Interviewer: How does a small protein grip a helix where greasy methionine and leucine sit among serines and charged side chains? That is the problem posed by this phosphopantetheine-binding protein from Actinomycetes.

The target is: MLSTADIKERVVEQLMETLEDVGVVVPGIDGSDELNALGLSSMLYARLVLKLEAEFGVEVFSGAEQPPNVRTVDDVVDAFARAIA

The starting minibinder, 76 residues long, is: NNSASASSSGNIDFNEYLKILRKIAKIIEKAKKSGVTESEKRKAKRRMLKIVEESGYVEEFAGPLREAEDMIEKLN

Computed backbone of the complex, before any changes:
């Protein structure tokens, strides 16, 4: 069973790894951080979502709802928490 | 945000934009898993280009495609 805190931990870890792939190192990520301010391009965002969907065994964009306005780290966490629940 | 800027210069909607990016991302992730050779890198790049060409949004994806090609090139 995954808590929201567990989901957030995994999202942050995957986000750091995704940014690191393109040479962006952030010392810490907070839930209120905006994805574009962290340097997350559209391509990196698509990679992040795909990796998280595979890890959690869910599909966020093919389900009953589409989360079109994901701006912050917490928005990603909320989208996956909803899809897992 | 940055993903929405493509709709202001082209006629692609955001959901379609993300679907195409997801296809490209899937190629990258699959290549990472397989322990890629140079031949497989070239094949992956060709597949990504074909996806963009078939979408009809070549200009909108020029940046993301270059980024994806760079990611493939850096695989070992």

Designer: It has to cover the nonpolar patches while leaving the polar groups with partners. All structures and outcomes here come from a structure prediction model, with no binding measured. Mutations are always in the binder, and each mutant is compared with the parent, the best design up to that point.

Interviewer: Take L18M. In the binder's second helix, L18 rests against target Y45 and F61.

Designer: It is predicted to be beneficial, and becomes the parent. Methionine keeps both aromatic neighbors and adds target A46. Its flexible, unbranched chain probably follows this surface better than leucine's fork.

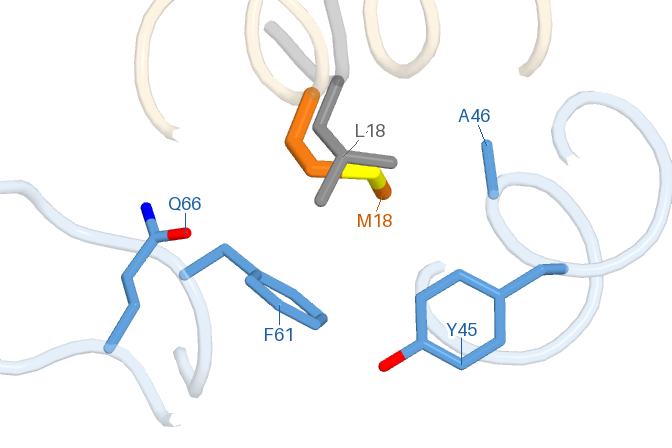
L18M beside target Y45, A46 and F61, with the old side chain gray, the new one orange and target residues blue. The close-ups each come from a single predicted structure, whose polar contacts are dashed; the text counts only contacts that most of the models share.

Interviewer: What about E67I? From the fourth helix, binder E67 hydrogen-bonds to target S41 and leans on M43.

Designer: That is computed to be strongly unfavorable, so the parent stays. Isoleucine still meets target M43 but cannot hydrogen-bond to S41, and binder A25 loses target A46. Binder Y17 gains a hydrogen bond to target S42, which apparently does not compensate.

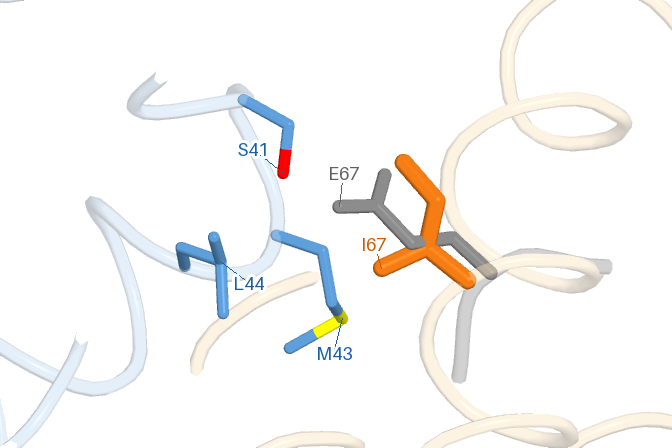
E67I with target S41, M43 and L44.

Interviewer: And L21M+K26Y+E29D, all in the second helix? Binder L21 touches target S42, K26 touches target L50, and E29 forms a salt bridge with target R47 while lying against K51.

Designer: The mutant is predicted to bind much more weakly and is dropped. Methionine adds target M43 and A46, and tyrosine keeps L50. Aspartate holds the salt bridge but loses target K51. Its shorter reach may matter, though the three effects cannot be separated.

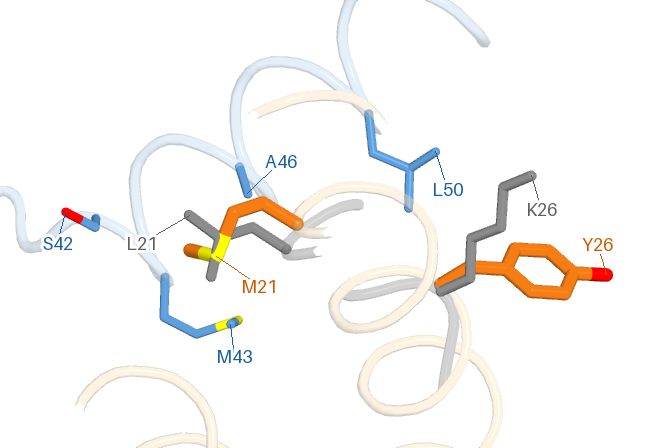
L21M and K26Y with target S42, M43, A46 and L50.

Interviewer: How does A25I fare? Binder A25, on the same helix, faces target A46 and R47.

Designer: It is far less likely to bind, by the model, which cannot place it reliably on the target. Alanine presumably lets the two helices approach closely, leaving no room for a branched side chain. A25 stays.

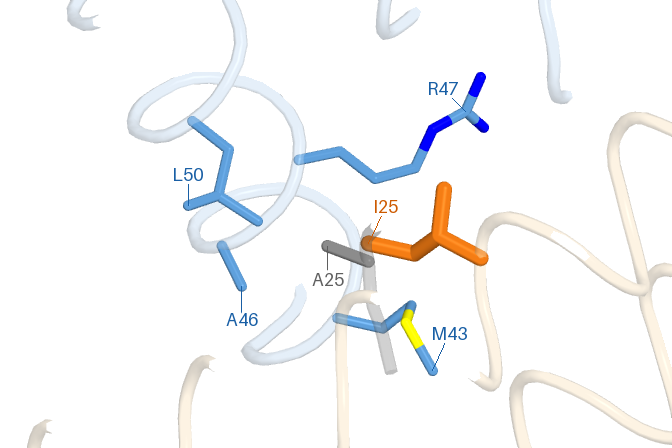
A25I with target M43, A46, R47 and L50.

Interviewer: Consider I28V+E29Q+A68K. Binder I28 lies along target R47, E29 pairs with its charge, and A68, in the fourth helix, touches target M43.

Designer: The combination is predicted to destabilize the complex severely, and is discarded. No dependable binding arrangement emerges. Trimming nonpolar surface, removing a salt bridge and crowding target M43 with lysine could each contribute.

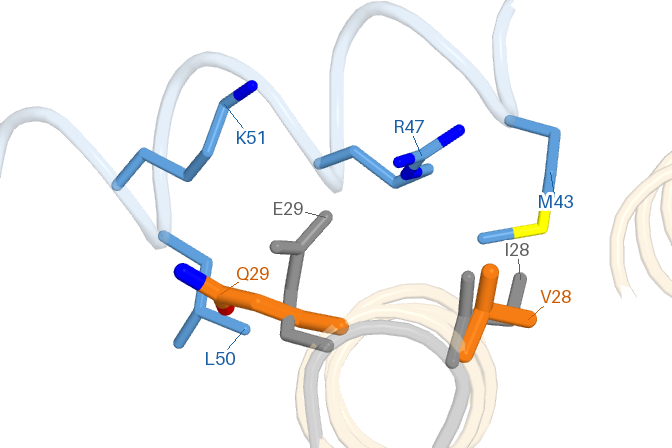
I28V and E29Q, overlaid on the earlier design's pose, with target M43, R47, L50 and K51.

Interviewer: What of L21A+R22K+E29D? Binder L21 meets target S42, while R22 and E29 form salt bridges with target E53 and R47, respectively.

Designer: Together they are predicted to be highly deleterious, leaving the parent unchanged. Both salt bridges survive, and lysine adds a hydrogen bond to the backbone of target V60. Alanine, however, only grazes target M43 and A46, and aspartate again misses K51. Lost packing is a plausible cause, though no mutation is isolated.

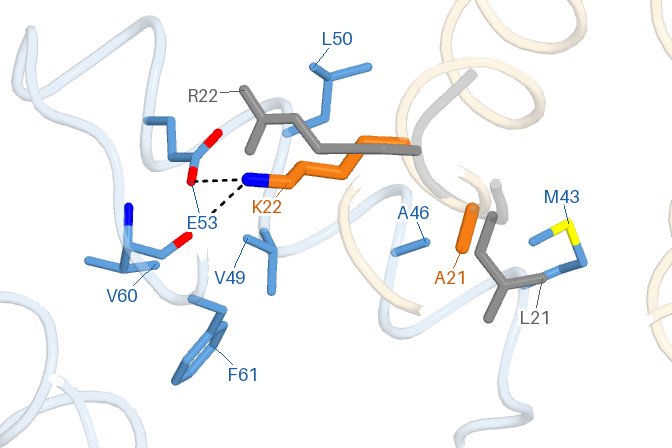
R22K and L21A with target M43, A46, E53 and V60.

Interviewer: Then S3L+Y17W+R22K? Binder S3, in the first helix, has no consistent partner. Y17, in the second, touches target S42, and R22 pairs with target E53.

Designer: This mutant is predicted to bind more tightly and becomes the parent. Leucine reaches target L35 and Y45, tryptophan stays against S42, and lysine lies along E53, retaining the salt bridge. Covering a fresh nonpolar patch may help, but the credit belongs to the set. Its appearance here also shows that R22K is not prohibitive in itself.

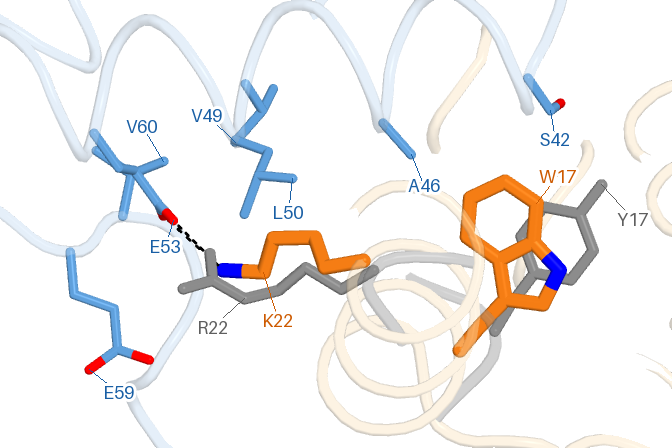
R22K and Y17W with target S42, A46, E53 and V60.

Interviewer: What happens with G35R+E40D+P64A? Binder G35, in a loop, and E40, in the third helix, make no lasting contact. P64, in the fourth, just brushes target M43.

Designer: They are predicted to be neutral and are not kept. Arginine and aspartate find no partners, and alanine brushes target M43 as proline does. These positions probably lie too far out to matter much.

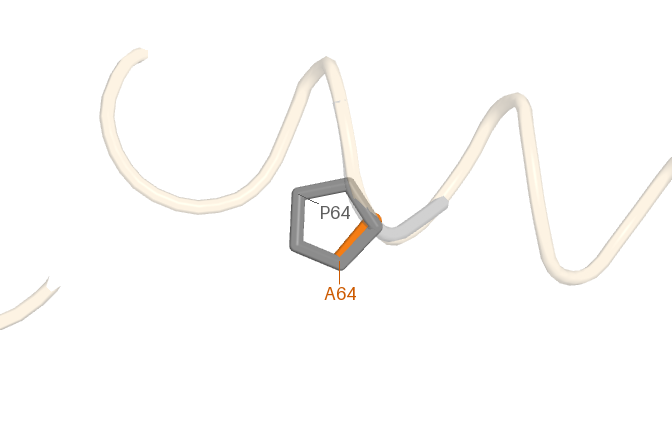
P64A, with no target residue near enough to draw.

Interviewer: And N2D? Near the chain's start, binder N2 hydrogen-bonds to target N69.

Designer: The prediction hardly moves, so N2 remains. Aspartate gives up that bond and sits loosely by target S41 and S42. A hydrogen bond on a loose end may be worth little when water can replace it.

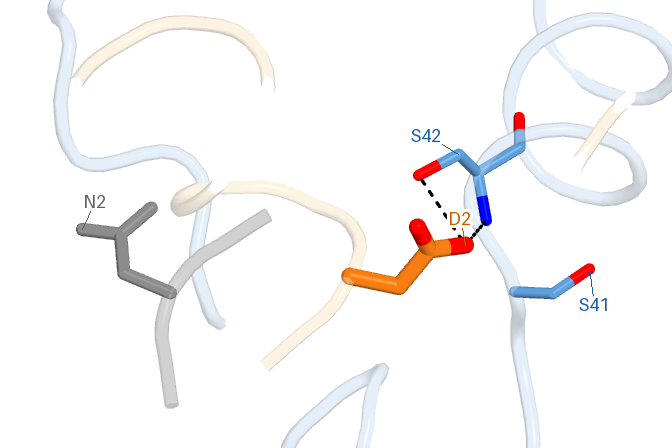
N2D, with the old binder overlaid on the new pose, near target S41 and S42.

Interviewer: Take L3I+L21E+A68R. Binder L3 covers target L35 and Y45, L21 now touches target S42 and A46, and A68 adjoins target M43.

Designer: Binding is computed to be much less favorable, with no trustworthy placement, and the parent stands. Putting charges at two nonpolar contacts is a likely problem, since burying a charge means stripping away its water. The change of branching at binder position 3 could also contribute.

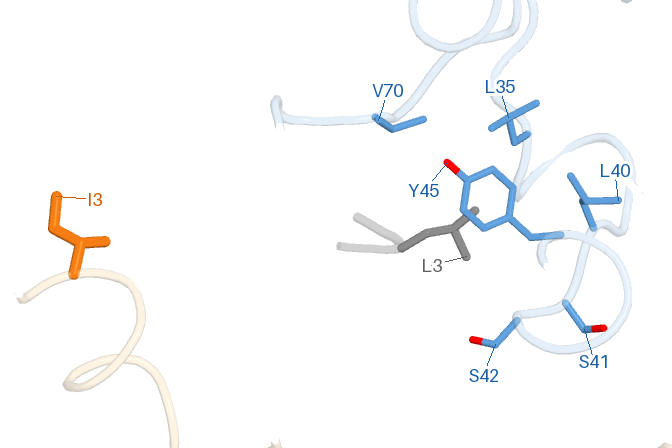
L3I, overlaid on the earlier design's pose, with target L35, S42, Y45 and V70.

Interviewer: What about N1S+D13S+L49E? Binder N1 touches target N36. D13, in a loop, and L49, in the third helix, have no regular partners.

Designer: The net effect is predicted to be neutral, and none is adopted. No replacement holds a target contact, which suggests that the touch on target N36 is dispensable.

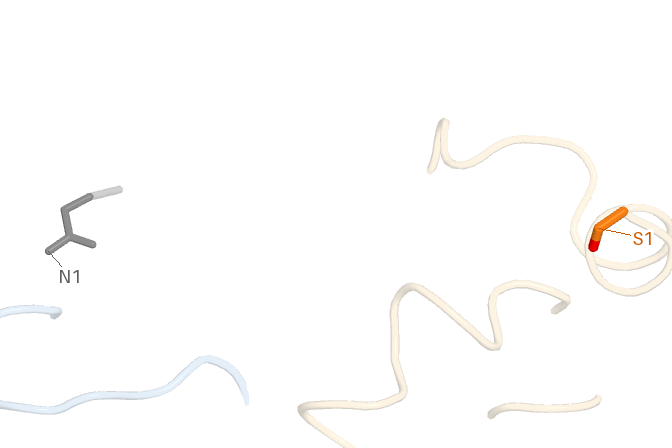
N1S, with the old binder overlaid on the new pose and no target residue close enough to show.

Interviewer: How about M71I? In the fourth helix, binder M71 nestles among target V22, M43, L44 and R47.

Designer: That is predicted to destabilize the complex, so methionine stays. Isoleucine retains only target V22. It is similarly greasy, but seems too short and branched to reach the rest.

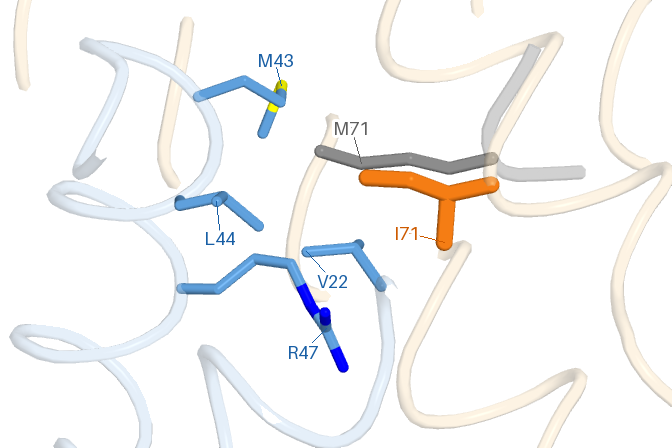
M71I with target V22, M43, L44 and R47.

Interviewer: And E67D, at the binder glutamate that hydrogen-bonds to target S41 and touches M43?

Designer: It is predicted to bind more weakly and is set aside. Aspartate keeps target M43 but loses the S41 bond, as isoleucine does. Glutamate's length therefore seems to matter, while the retained charge may explain why the penalty is smaller than for E67I.

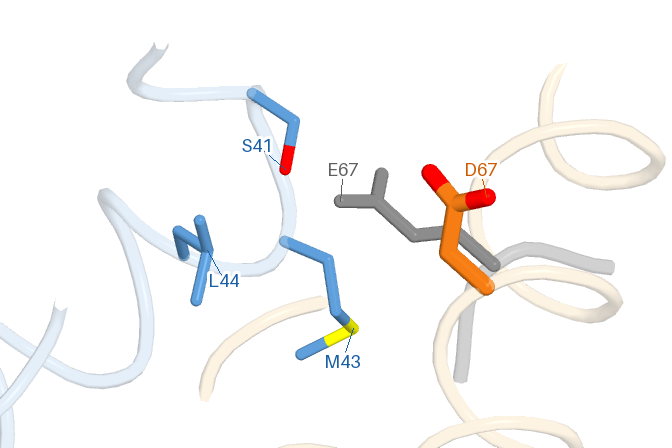
E67D with target S41, M43 and L44.

Interviewer: Consider F14I. Early in the second helix, binder F14 contacts target loop residues F61 and P67.

Designer: It is about as likely to bind, by the model, and the parent is retained. Isoleucine keeps target P67 and loses F61, while binder L3 gains a backbone hydrogen bond with target S42. An aromatic ring appears optional here.

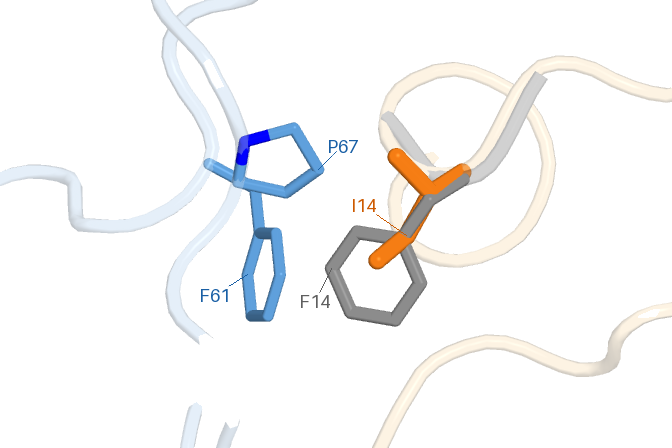
F14I with target F61 and P67.

Interviewer: What does K26R do? In this parent, binder K26 only skims target L50.

Designer: The swap is computed to be neutral and is not carried forward. Arginine makes fuller contact with target L50, but binder M71 loses target V22. Small gains and losses may cancel.

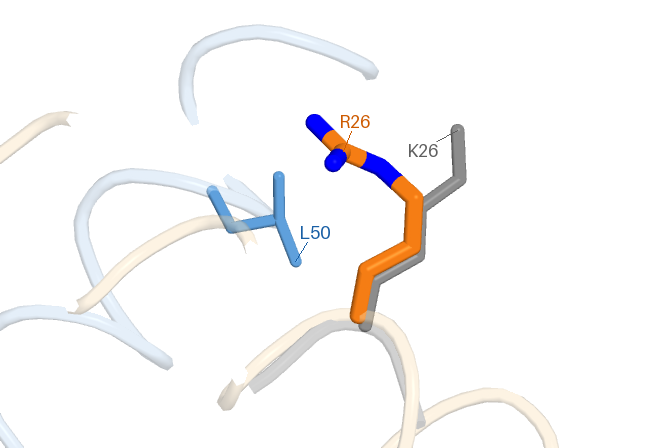
K26R with target L50.

Interviewer: And N15Y+M18F+I28Q, along the second helix? Binder N15 touches target F61 and hydrogen-bonds to the G63 backbone. M18 covers target Y45, A46 and V49, and I28 lies against target M43 and R47.

Designer: A large loss of affinity is predicted, so the mutant is dropped. Tyrosine spreads over target F61, S62 and E65, bonding to the E65 and Q66 backbone. Phenylalanine adds target F61. Glutamine hydrogen-bonds to target R47 but gives up isoleucine's packing. That loss, or bulky rings shifting the helix, might outweigh the new contacts, but the cause is unresolved.

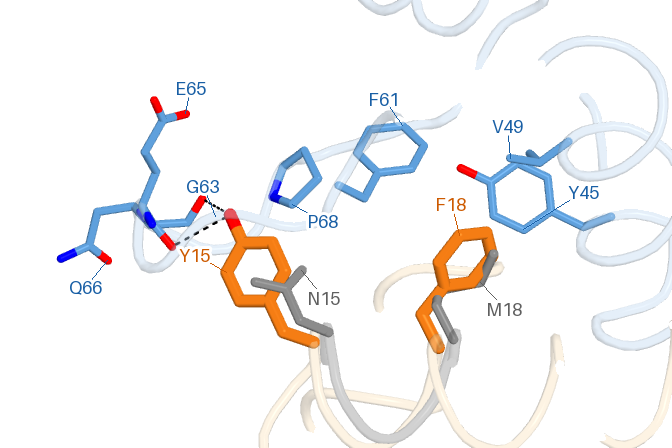
N15Y and M18F with target Y45, V49, F61, E65 and Q66.

Interviewer: What of L3W, where the binder's leucine covers target L35 and Y45?

Designer: It is predicted to be neutral, and leucine stays. Tryptophan keeps both neighbors, adds target S42 and V70, and hydrogen-bonds to the L40 backbone. There seems to be room for it, but the contacts do not explain why nothing is gained.

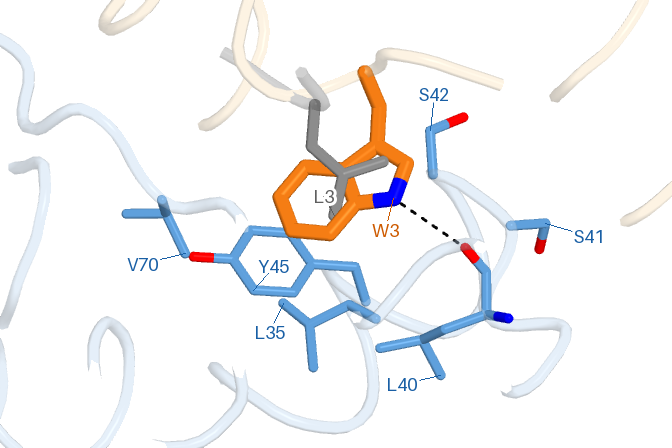
L3W with target L35, L40, S42, Y45 and V70.

Interviewer: And W17L? Binder W17 lies against target S42.

Designer: That is predicted to be severely deleterious, with no reliable docking, so tryptophan is retained. Both tyrosine and tryptophan support a modelled complex, suggesting that a broad ring covers target S42, or braces the binder, in a way leucine cannot.

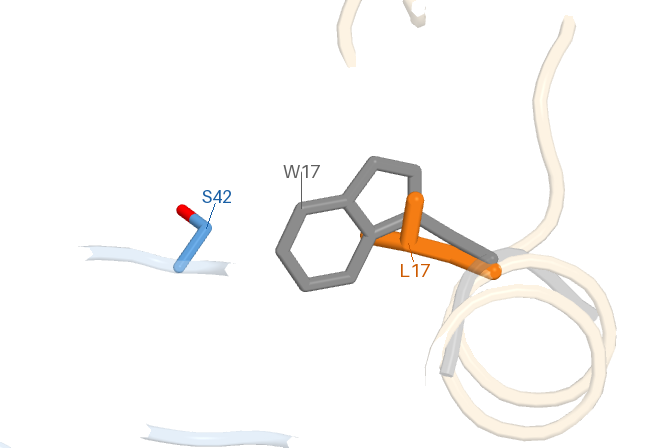
W17L, overlaid on the earlier design's pose, with target S42.

Interviewer: Which design comes out best overall?

Designer: The one carrying S3L+Y17W+L18M+R22K. It is predicted to bind much more tightly than the start, and its interface is modelled with confidence.

Its sequence is: NNLASASSSGNIDFNEWMKILKKIAKIIEKAKKSGVTESEKRKAKRRMLKIVEESGYVEEFAGPLREAEDMIEKLN

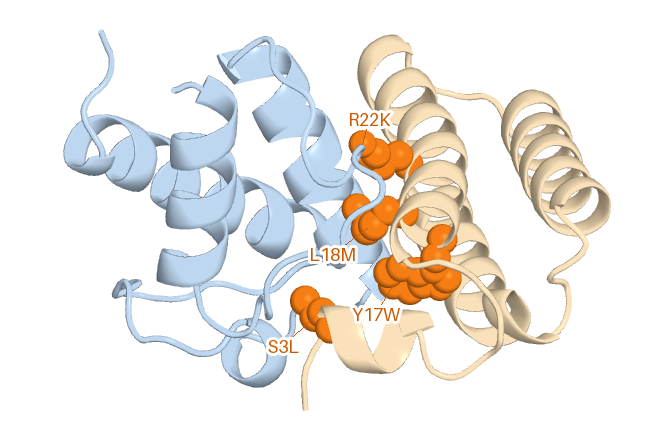
The final complex, with the target pale blue, the binder pale orange and side chains that differ from the start as orange spheres.

Interviewer: So what does this target want from a binder?

Designer: The predictions favor a close fit along the target helix from S42 to E53. On the binder's second helix, that means an aromatic ring at 17 over target S42, methionine at 18 by target Y45, and a small alanine at 25 facing target A46 and R47. On the fourth, it means glutamate at 67 reaching target S41 and methionine at 71 against target M43 and L44.

Evidence from combined mutations is less certain. It favors binder L21, I28 and A68 as nonpolar contacts, E29 opposite target R47, a positive residue at 22 opposite target E53, and leucine or tryptophan at 3 over target L35 and Y45. Binder positions 2, 14 and 26 accept the changes tried.

By the model, avoid bulk at binder position 25, leucine at 17, shorter side chains at 67 and 71, and probably charges at 21 and 68. Extra contacts alone do not ensure tighter predicted binding.